Researcher: How does a nanobody grip a mostly helical surface where oily side chains lie among charged and polar ones? That is the problem at this site on mimivirus N-glycosidase R617.

The target: METDKYVFFHGANKNQAGVHIFSQWFPVNFKEYLNGEEFAEYVSAEQYMMAHKALLFGDMFHFKKIMECSKQCKIKYLGRRVRNFNPTIWDKHKFDIVTEGNRLKFSQNPDLMKRLLETGNKTIVEASPSDKIWGIGLTAQQAVNIPENKWPGKNLLGKVLMKIREENQQ

The starting binder: DVQLVESGGGLVQPGGSLRLSCVASGFNLLFFPMGWVRQAPGKGLEWVSEIFFRGYTEYADSVKGRFAISRDNAKNTLYLQMNRLKPEDTAVYYCARGEIVGGGINYAGQGTQVTVSS

Modelled complex:
């Protein structure tokens, strides 16, 4: 759903406006390099996020399991099993981690970057009724009837996407 | 076997600098949270600093802006650059592996003495 002010997206299923590409679960390949060498190749921004959660806490077992998996629901499940998880440390770094994963996703896929830039200056919103951290905790239909300051979720994924859009605007 | 060997301690005047080193063997330090803890005479262990994958760092409030943690992956070595040293920084400094902020130290070295005194 797109209004004068907002681009709402939810889920990775193909839709009319092509906004499904903004989902962490959207199937897309991108590479990460460390010290000039290819470190890993990812199948989604979700895989990047969960892999880097495991790396942050030194959980090489779950890192390996996450990298062997291509199903997004199982990748999320494995991310919830990361050992030695410290929510304070994760909360401090999770925005930067998700930003870097999406930066790689969009910079390595010009068609996705074009669609992101086509959102102009509109607020990008993950309209997930079940996610109050990365989304707004509402459907798009609920959100358009409520002032933005009353939305229960932080929309961190929308903020990540708008940050990457700004970095790449002329 | 996992081993951590610290070096670089010594006697230094207030306001001086030291660089501590910790050589790791038996594992690749890139893939584990690594850090420094210290123990002043007659005191318990105090967390100083920690470095995570891709170089995310954390510092105790008492050392922020004065100490810098880093690593050299090719040498499997952890560093602590200590600047503007104060007498209260006097301690045995230990290199450690694990989730250190929560007290989950898996391994620690034998330590290196740092003495800040006129």
């Amino acid at each position: 759903m797109e209004t004068d002010k907002y681009v709402f997206f939810h889920g990775a299923n193909k839709n009319q406006a092509g906004v499904h590409i903004f989902s962490q679960w959207f199937p897309v390949n991108f590479k990460e390099y460390l010290n000039g060498e290819e470190f890993a190749e990812y199948v989604s921004a979700e895989q990047y996020m969960m892999a880097h959660k495991a790396l942050l806490f030194g959980d090489m077992f779950h890192f390996k399991k996450i990298m062997e998996c291509s199903k997004q629901c199982k990748i999320k499940y494995l991310g919830r099993r990361v050992r030695n998880f410290n929510p304070t440390i994760w909360d401090k770094h999770k925005f930067d981690i998700v930003t870097e994963g999406n930066r790689l996703k969009f910079s390595q896929n010009p068609d996705l970057m074009k669609r992101l830039l086509e959102t102009g200056n509109k607020t990008i919103v993950e309209a997930s009724p079940s996610d109050k951290i990365w989304g707004i905790g509402l459907t798009a239909q609920q959100a358009v009837n409520i002032p933005e300051n009353k939305w229960p979720g932080k929309n961190l994924l929308g903020k990540v996407l708008m940050k990457i859009r700004e970095e790449n605007q002329q | 076997d996992v081993q951590l060997v610290e070096s670089g301690g010594g006697l230094v005047q207030p306001g001086g600098s030291l660089r501590l080193s910790c050589v790791a063997s038996g594992f690749n330090l890139l893939f584990f949270p690594m850090g420094w803890v210290r123990q002043a005479p007659g005191k318990g262990l105090e967390w100083v600093s920690e470095i995570f994958f891709r170089g995310y760092t954390e510092y105790a409030d008492s050392v922020k802006g004065r100490f810098a943690i880093s690593r050299d992956n090719a040498k499997n070595t952890l560093y602590l650059q200590m600047n503007r040293l104060k007498p209260e920084d006097t301690a045995v400094y230990y290199c450690a592996r694990g989730e250190i902020v929560g007290g989950g130290i898996n391994y620690a070295g034998q330590g290196t003495q740092v003495t800040v005194s006129s």

Numbering runs sequentially along each chain, without an antibody scheme.

Modeller: Every structure and change in binding here is predicted rather than measured.

Researcher: The first trial changes binder Phe31 to Leu, Pro33 to Tyr and Phe53 to Leu. Phe31 touches target Phe39 and Met60, Pro33 target Phe57, and Phe53 target Leu34, Phe39, His52 and Leu55. Does binding get worse or better?

Modeller: Much worse, the prediction says, with no reliable pose. Hydrophobic fit probably suffers, but no single mutation can be blamed.

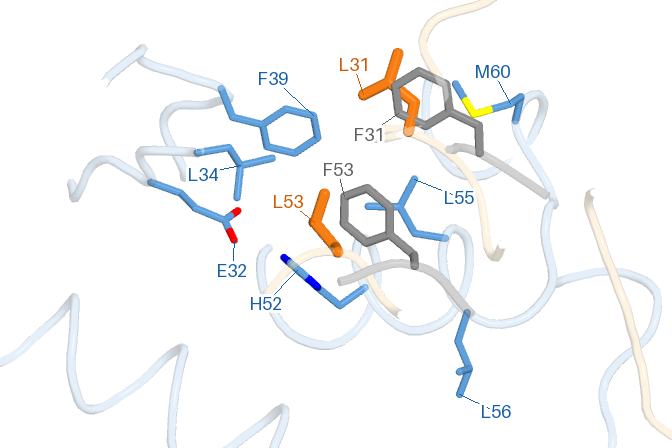
Phe53 to Leu and Phe31 to Leu, old side chains gray and new orange, with target Glu32, Leu34, Phe39, His52, Leu55, Leu56 and Met60 in blue. Here and below, any dashes link polar atoms that lie close in one sampled model; some don't hold up in repeat predictions, and the text doesn't count them.

Researcher: Do Phe32 to Tyr, Glu58 to Tyr and Asn106 to Asp favour or disfavour binding? Phe32 grazes target Gly58, Glu58 meets target Ile89, Lys92 and His93, and Asn106 has no lasting contact.

Modeller: They strongly disfavour predicted binding. No convincing complex emerges to explain why.

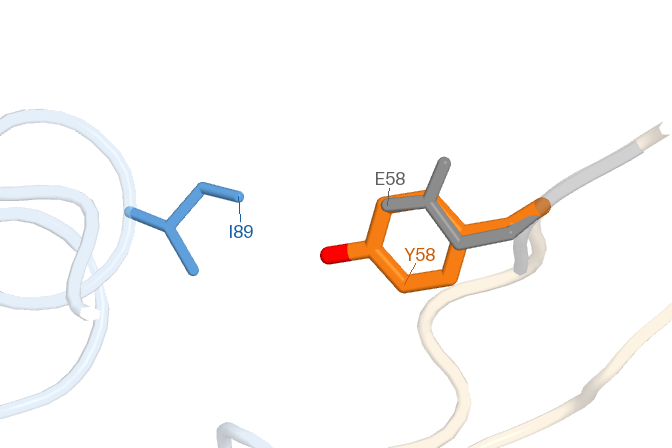
Glu58 to Tyr near target Ile89, with the old binder overlaid on the new pose.

Researcher: Evaluate Phe52 to Arg against the running best, still the starting design. The ring rests against target Leu56 and Ile89.

Modeller: It is predicted to outperform it by far, and is kept. Arginine retains both contacts and hydrogen-bonds to the backbone of target Leu56, though Glu58 loses its bond to target His93. Its long chain probably preserves packing while its tip adds a polar anchor.

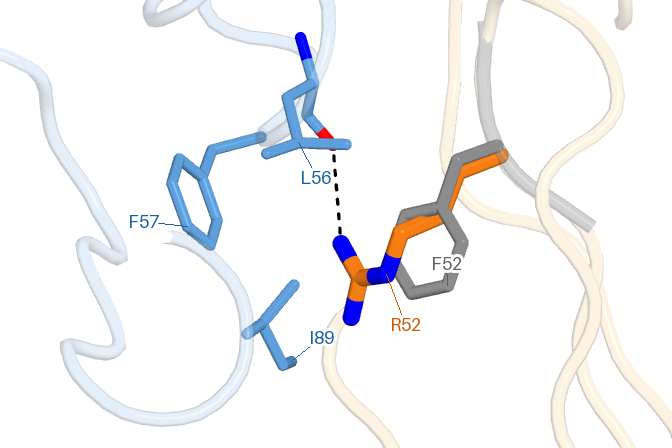
Phe52 to Arg with target Leu56, Phe57 and Ile89.

Researcher: Is binding worse or better with Phe53 to Arg, replacing the ring against target Leu34, Phe39, His52 and Leu55?

Modeller: Far worse, as modelled, with no dependable placement. That largely oily patch probably tolerates charge poorly.

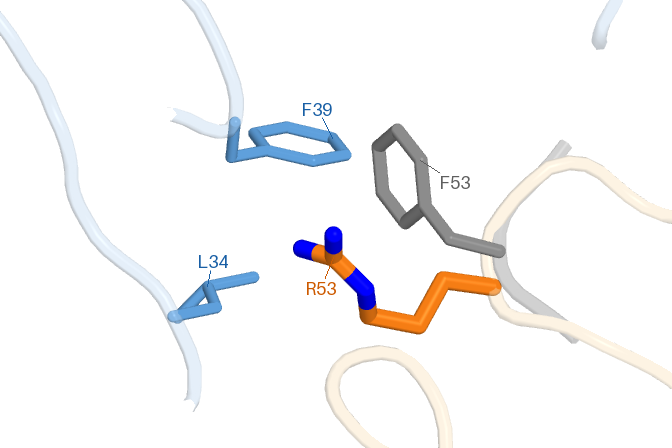
Phe53 to Arg near target Leu34 and Phe39, old binder overlaid.

Researcher: Comment on Arg52 to Tyr, Tyr56 to Val and Glu58 to Tyr. Arg52 holds target Leu56 and Ile89, Tyr56 touches target Leu56, His93 and Ile97, and Glu58 pairs with target Lys92.

Modeller: They heavily disfavour computed binding, leaving the pose uncertain. Losing both the backbone bond and the ring at 56 may contribute.

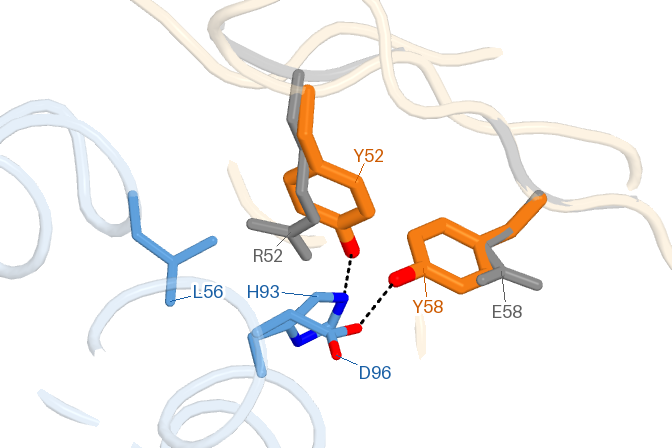
Arg52 to Tyr and Glu58 to Tyr near target Leu56, His93 and Asp96, old binder overlaid.

Researcher: How does Phe32 to Tyr alone compare? Phe32 brushes target Gly58 and Met60.

Modeller: It is expected to match the running best, and is not kept. Both contacts stay faint, so the hydroxyl seems to add little.

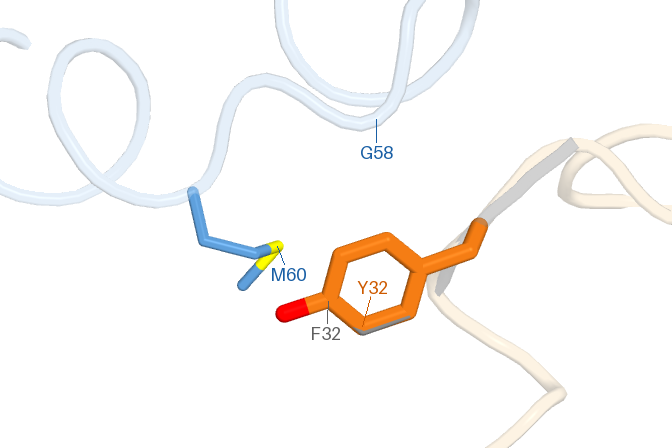
Phe32 to Tyr with target Gly58 and Met60.

Researcher: Is Gly102 to Gln worse or better? The glycine has no regular target partner.

Modeller: Slightly better in prediction, and it carries forward. Glutamine reaches target Asn86, probably extending the interface a little.

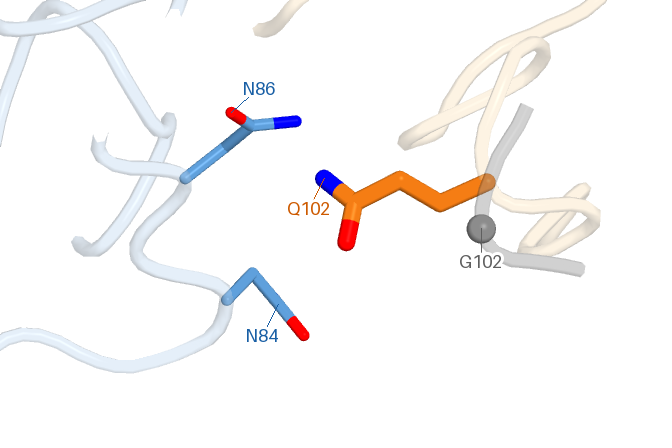
Gly102 to Gln with target Asn84 and Asn86.

Researcher: Does Tyr56 to Asn favour or disfavour binding? The tyrosine lies against target Leu56, His93, Asp96 and Ile97, hydrogen-bonding to the aspartate.

Modeller: It sharply disfavours predicted binding, and no pose is trustworthy. Asparagine is probably too short and polar to replace the ring.

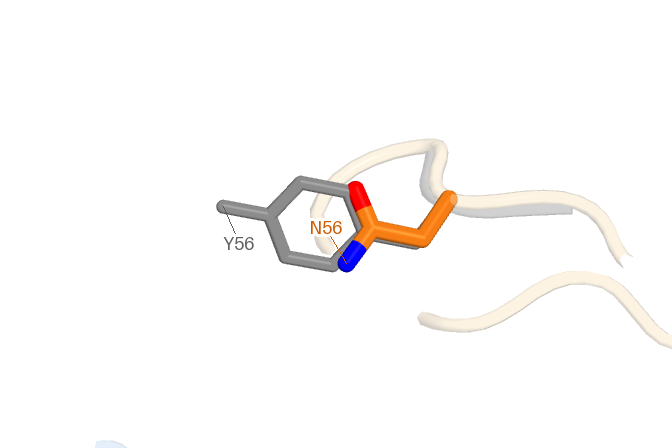
Tyr56 to Asn, old binder overlaid, with no target residue close enough to draw.

Researcher: Evaluate Asn28 to Asp, Glu58 to Tyr and Gly104 to Lys. Only Glu58 has a steady partner, its salt bridge to target Lys92.

Modeller: The set outperforms the running best in prediction and replaces it. Tyr58 packs against and hydrogen-bonds to target His93, Lys104 skims target Asn84, and Gln102 bonds to target Asn86. These gains may outweigh Arg54 and Tyr56 losing their bonds to target Asp96, but no mutation earns individual credit.

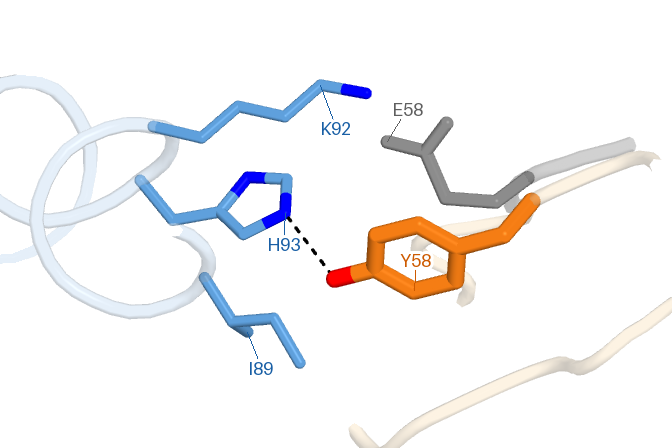
Glu58 to Tyr with target Ile89, Lys92 and His93.

Researcher: Does binding get worse or better with Pro33 to Ala? The proline sits against target Phe57.

Modeller: Much worse, by prediction, without a settled pose. Proline may supply both packing and loop shape.

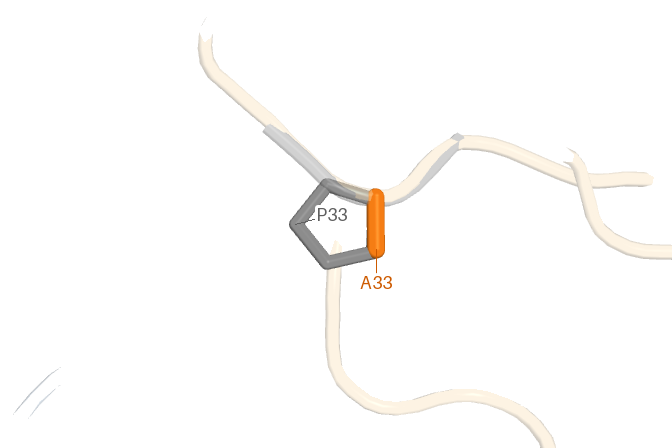
Pro33 to Ala, old binder overlaid, with no target residue close enough to draw.

Researcher: Comment on Phe32 to Tyr, Met34 to Ile and Tyr56 to Phe. Phe32 touches target Met60, Tyr56 target Leu56 and His93, and Met34 nothing consistently.

Modeller: They disfavour modelled binding. Both rings keep their partners, but Arg54 leaves target His52 and Gln102 loses its bond to target Asn86, suggesting an indirect cost.

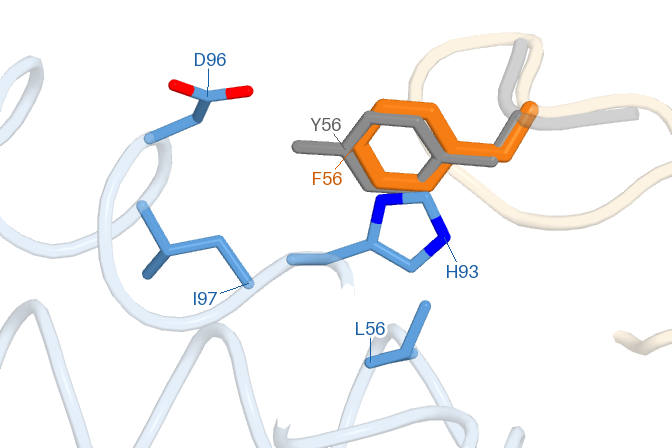
Tyr56 to Phe with target Leu56, His93, Asp96 and Ile97.

Researcher: Evaluate Tyr56 to Phe, Val101 to Gly and Gln102 to Glu. Tyr56 has those same partners, Val101 has none, and Gln102 packs against and bonds to target Asn86.

Modeller: They are expected to underperform the running best. Phe56 keeps its contacts and Glu102 only the hydrogen bond, while Phe53 leaves target Phe39 and Arg54 leaves target His52. Looser packing may be responsible.

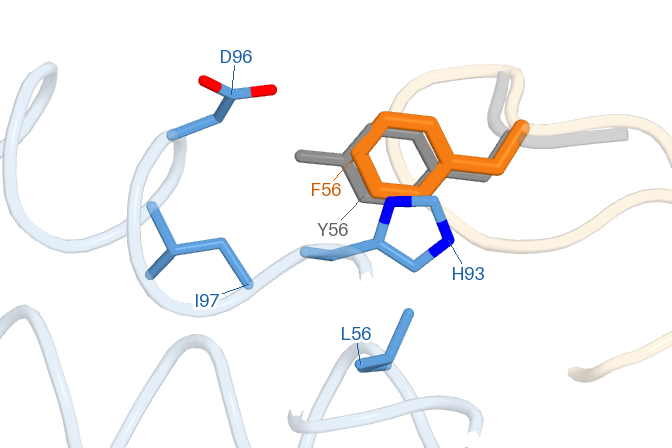
Tyr56 to Phe beside target Leu56, His93, Asp96 and Ile97.

Researcher: Are Phe32 to His, Tyr56 to Trp and Tyr58 to Ser worse or better? Phe32 meets target Met60, Tyr56 target Leu56, and both tyrosines target His93.

Modeller: Most likely neither, the prediction says, so the running best stands. Trp56 adds target Ile97, while His32 only grazes target Gly58, and Ser58 target Lys92. The larger ring may offset the lost contacts.

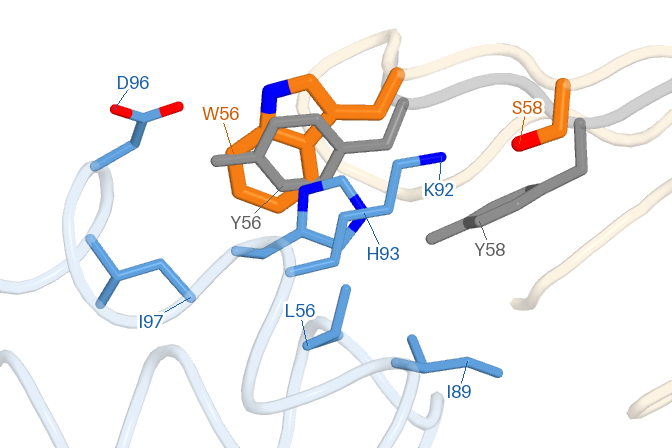
Tyr56 to Trp and Tyr58 to Ser with target Leu56, Ile89, Lys92, His93, Asp96 and Ile97.

Researcher: Do Phe32 to Tyr, Tyr58 to Glu and Val101 to Arg favour or disfavour binding? Phe32 touches target Met60, Tyr58 bonds to target His93, and Val101 remains unengaged.

Modeller: They slightly favour predicted binding, and all are kept. Tyr32 contacts target Gly58 and Met60, Glu58 again pairs with target Lys92, and Arg101 finds no steady partner. Tyr56 regains its bond to target Asp96 as Gln102 loses its bond to target Asn86. Such trades may explain the small margin.

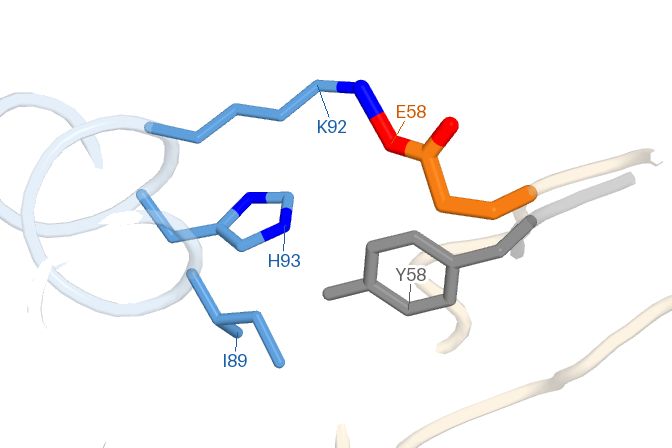
Tyr58 to Glu with target Ile89, Lys92 and His93.

Researcher: Evaluate Arg52 to Thr, Tyr56 to Glu and Glu58 to Val. The present residues bond to target Leu56, Asp96 and Lys92, respectively.

Modeller: They are predicted to fall far below the running best, with no credible pose. Lost anchors and an acid near target Asp96 are plausible causes.

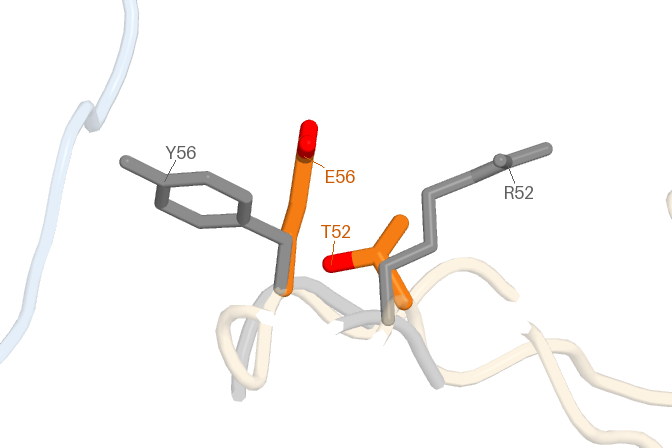
Tyr56 to Glu and Arg52 to Thr, old binder overlaid, with no target residue close enough to draw.

Researcher: Is binding worse or better with Tyr56 to Phe, Ile100 to Leu and Gln102 to Glu? Tyr56 meets target Leu56, His93 and Asp96, Ile100 lacks steady contact, and Gln102 brushes target Asn86 and Ile89.

Modeller: Neither, as computed, so they are dropped. Phe56 keeps the packing without the bond to target Asp96, and Glu102 bonds to target Asn86, perhaps compensating.

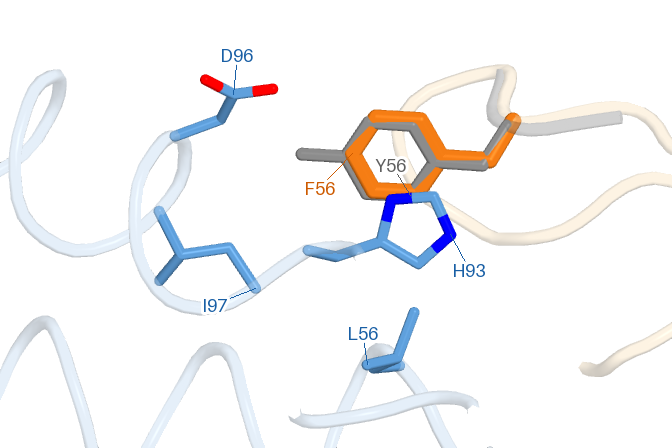
Tyr56 to Phe against target Leu56, His93, Asp96 and Ile97.

Researcher: Which design is best overall?

Modeller: The one carrying Asn28 to Asp, Phe32 to Tyr, Phe52 to Arg, Val101 to Arg, Gly102 to Gln and Gly104 to Lys, predicted to bind far better than the start: DVQLVESGGGLVQPGGSLRLSCVASGFDLLFYPMGWVRQAPGKGLEWVSEIRFRGYTEYADSVKGRFAISRDNAKNTLYLQMNRLKPEDTAVYYCARGEIRQGKINYAGQGTQVTVSS

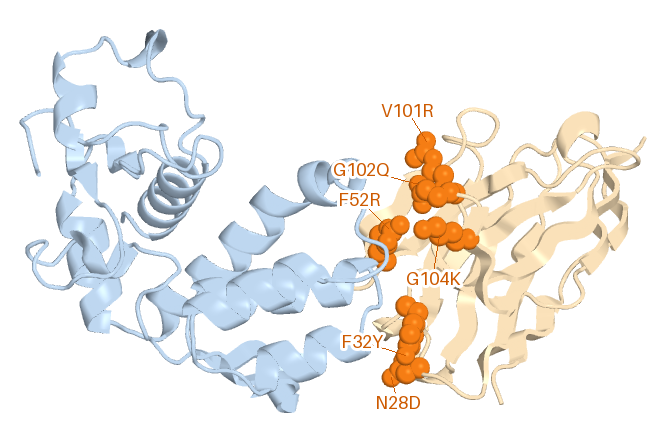
The final complex, target pale blue and binder pale orange, with changed side chains as orange spheres.

Researcher: What does this target want from a binder?

Modeller: The predictions favour hydrophobic packing combined with polar anchors. Binder Phe31 and Phe53 cover the patch around target Phe39, and Pro33 rests on target Phe57. Arginine at 52 gives the clearest gain, combining packing with a backbone hydrogen bond. Position 56 appears to need an aromatic ring, with its hydroxyl less clearly important. Arg54 pairs with target Glu32, though no trial varies it. Position 58 can use glutamate for target Lys92 or tyrosine for target His93, and glutamine at 102 helps slightly. Avoid arginine at 53, alanine at 33 and small or acidic replacements for the ring at 56.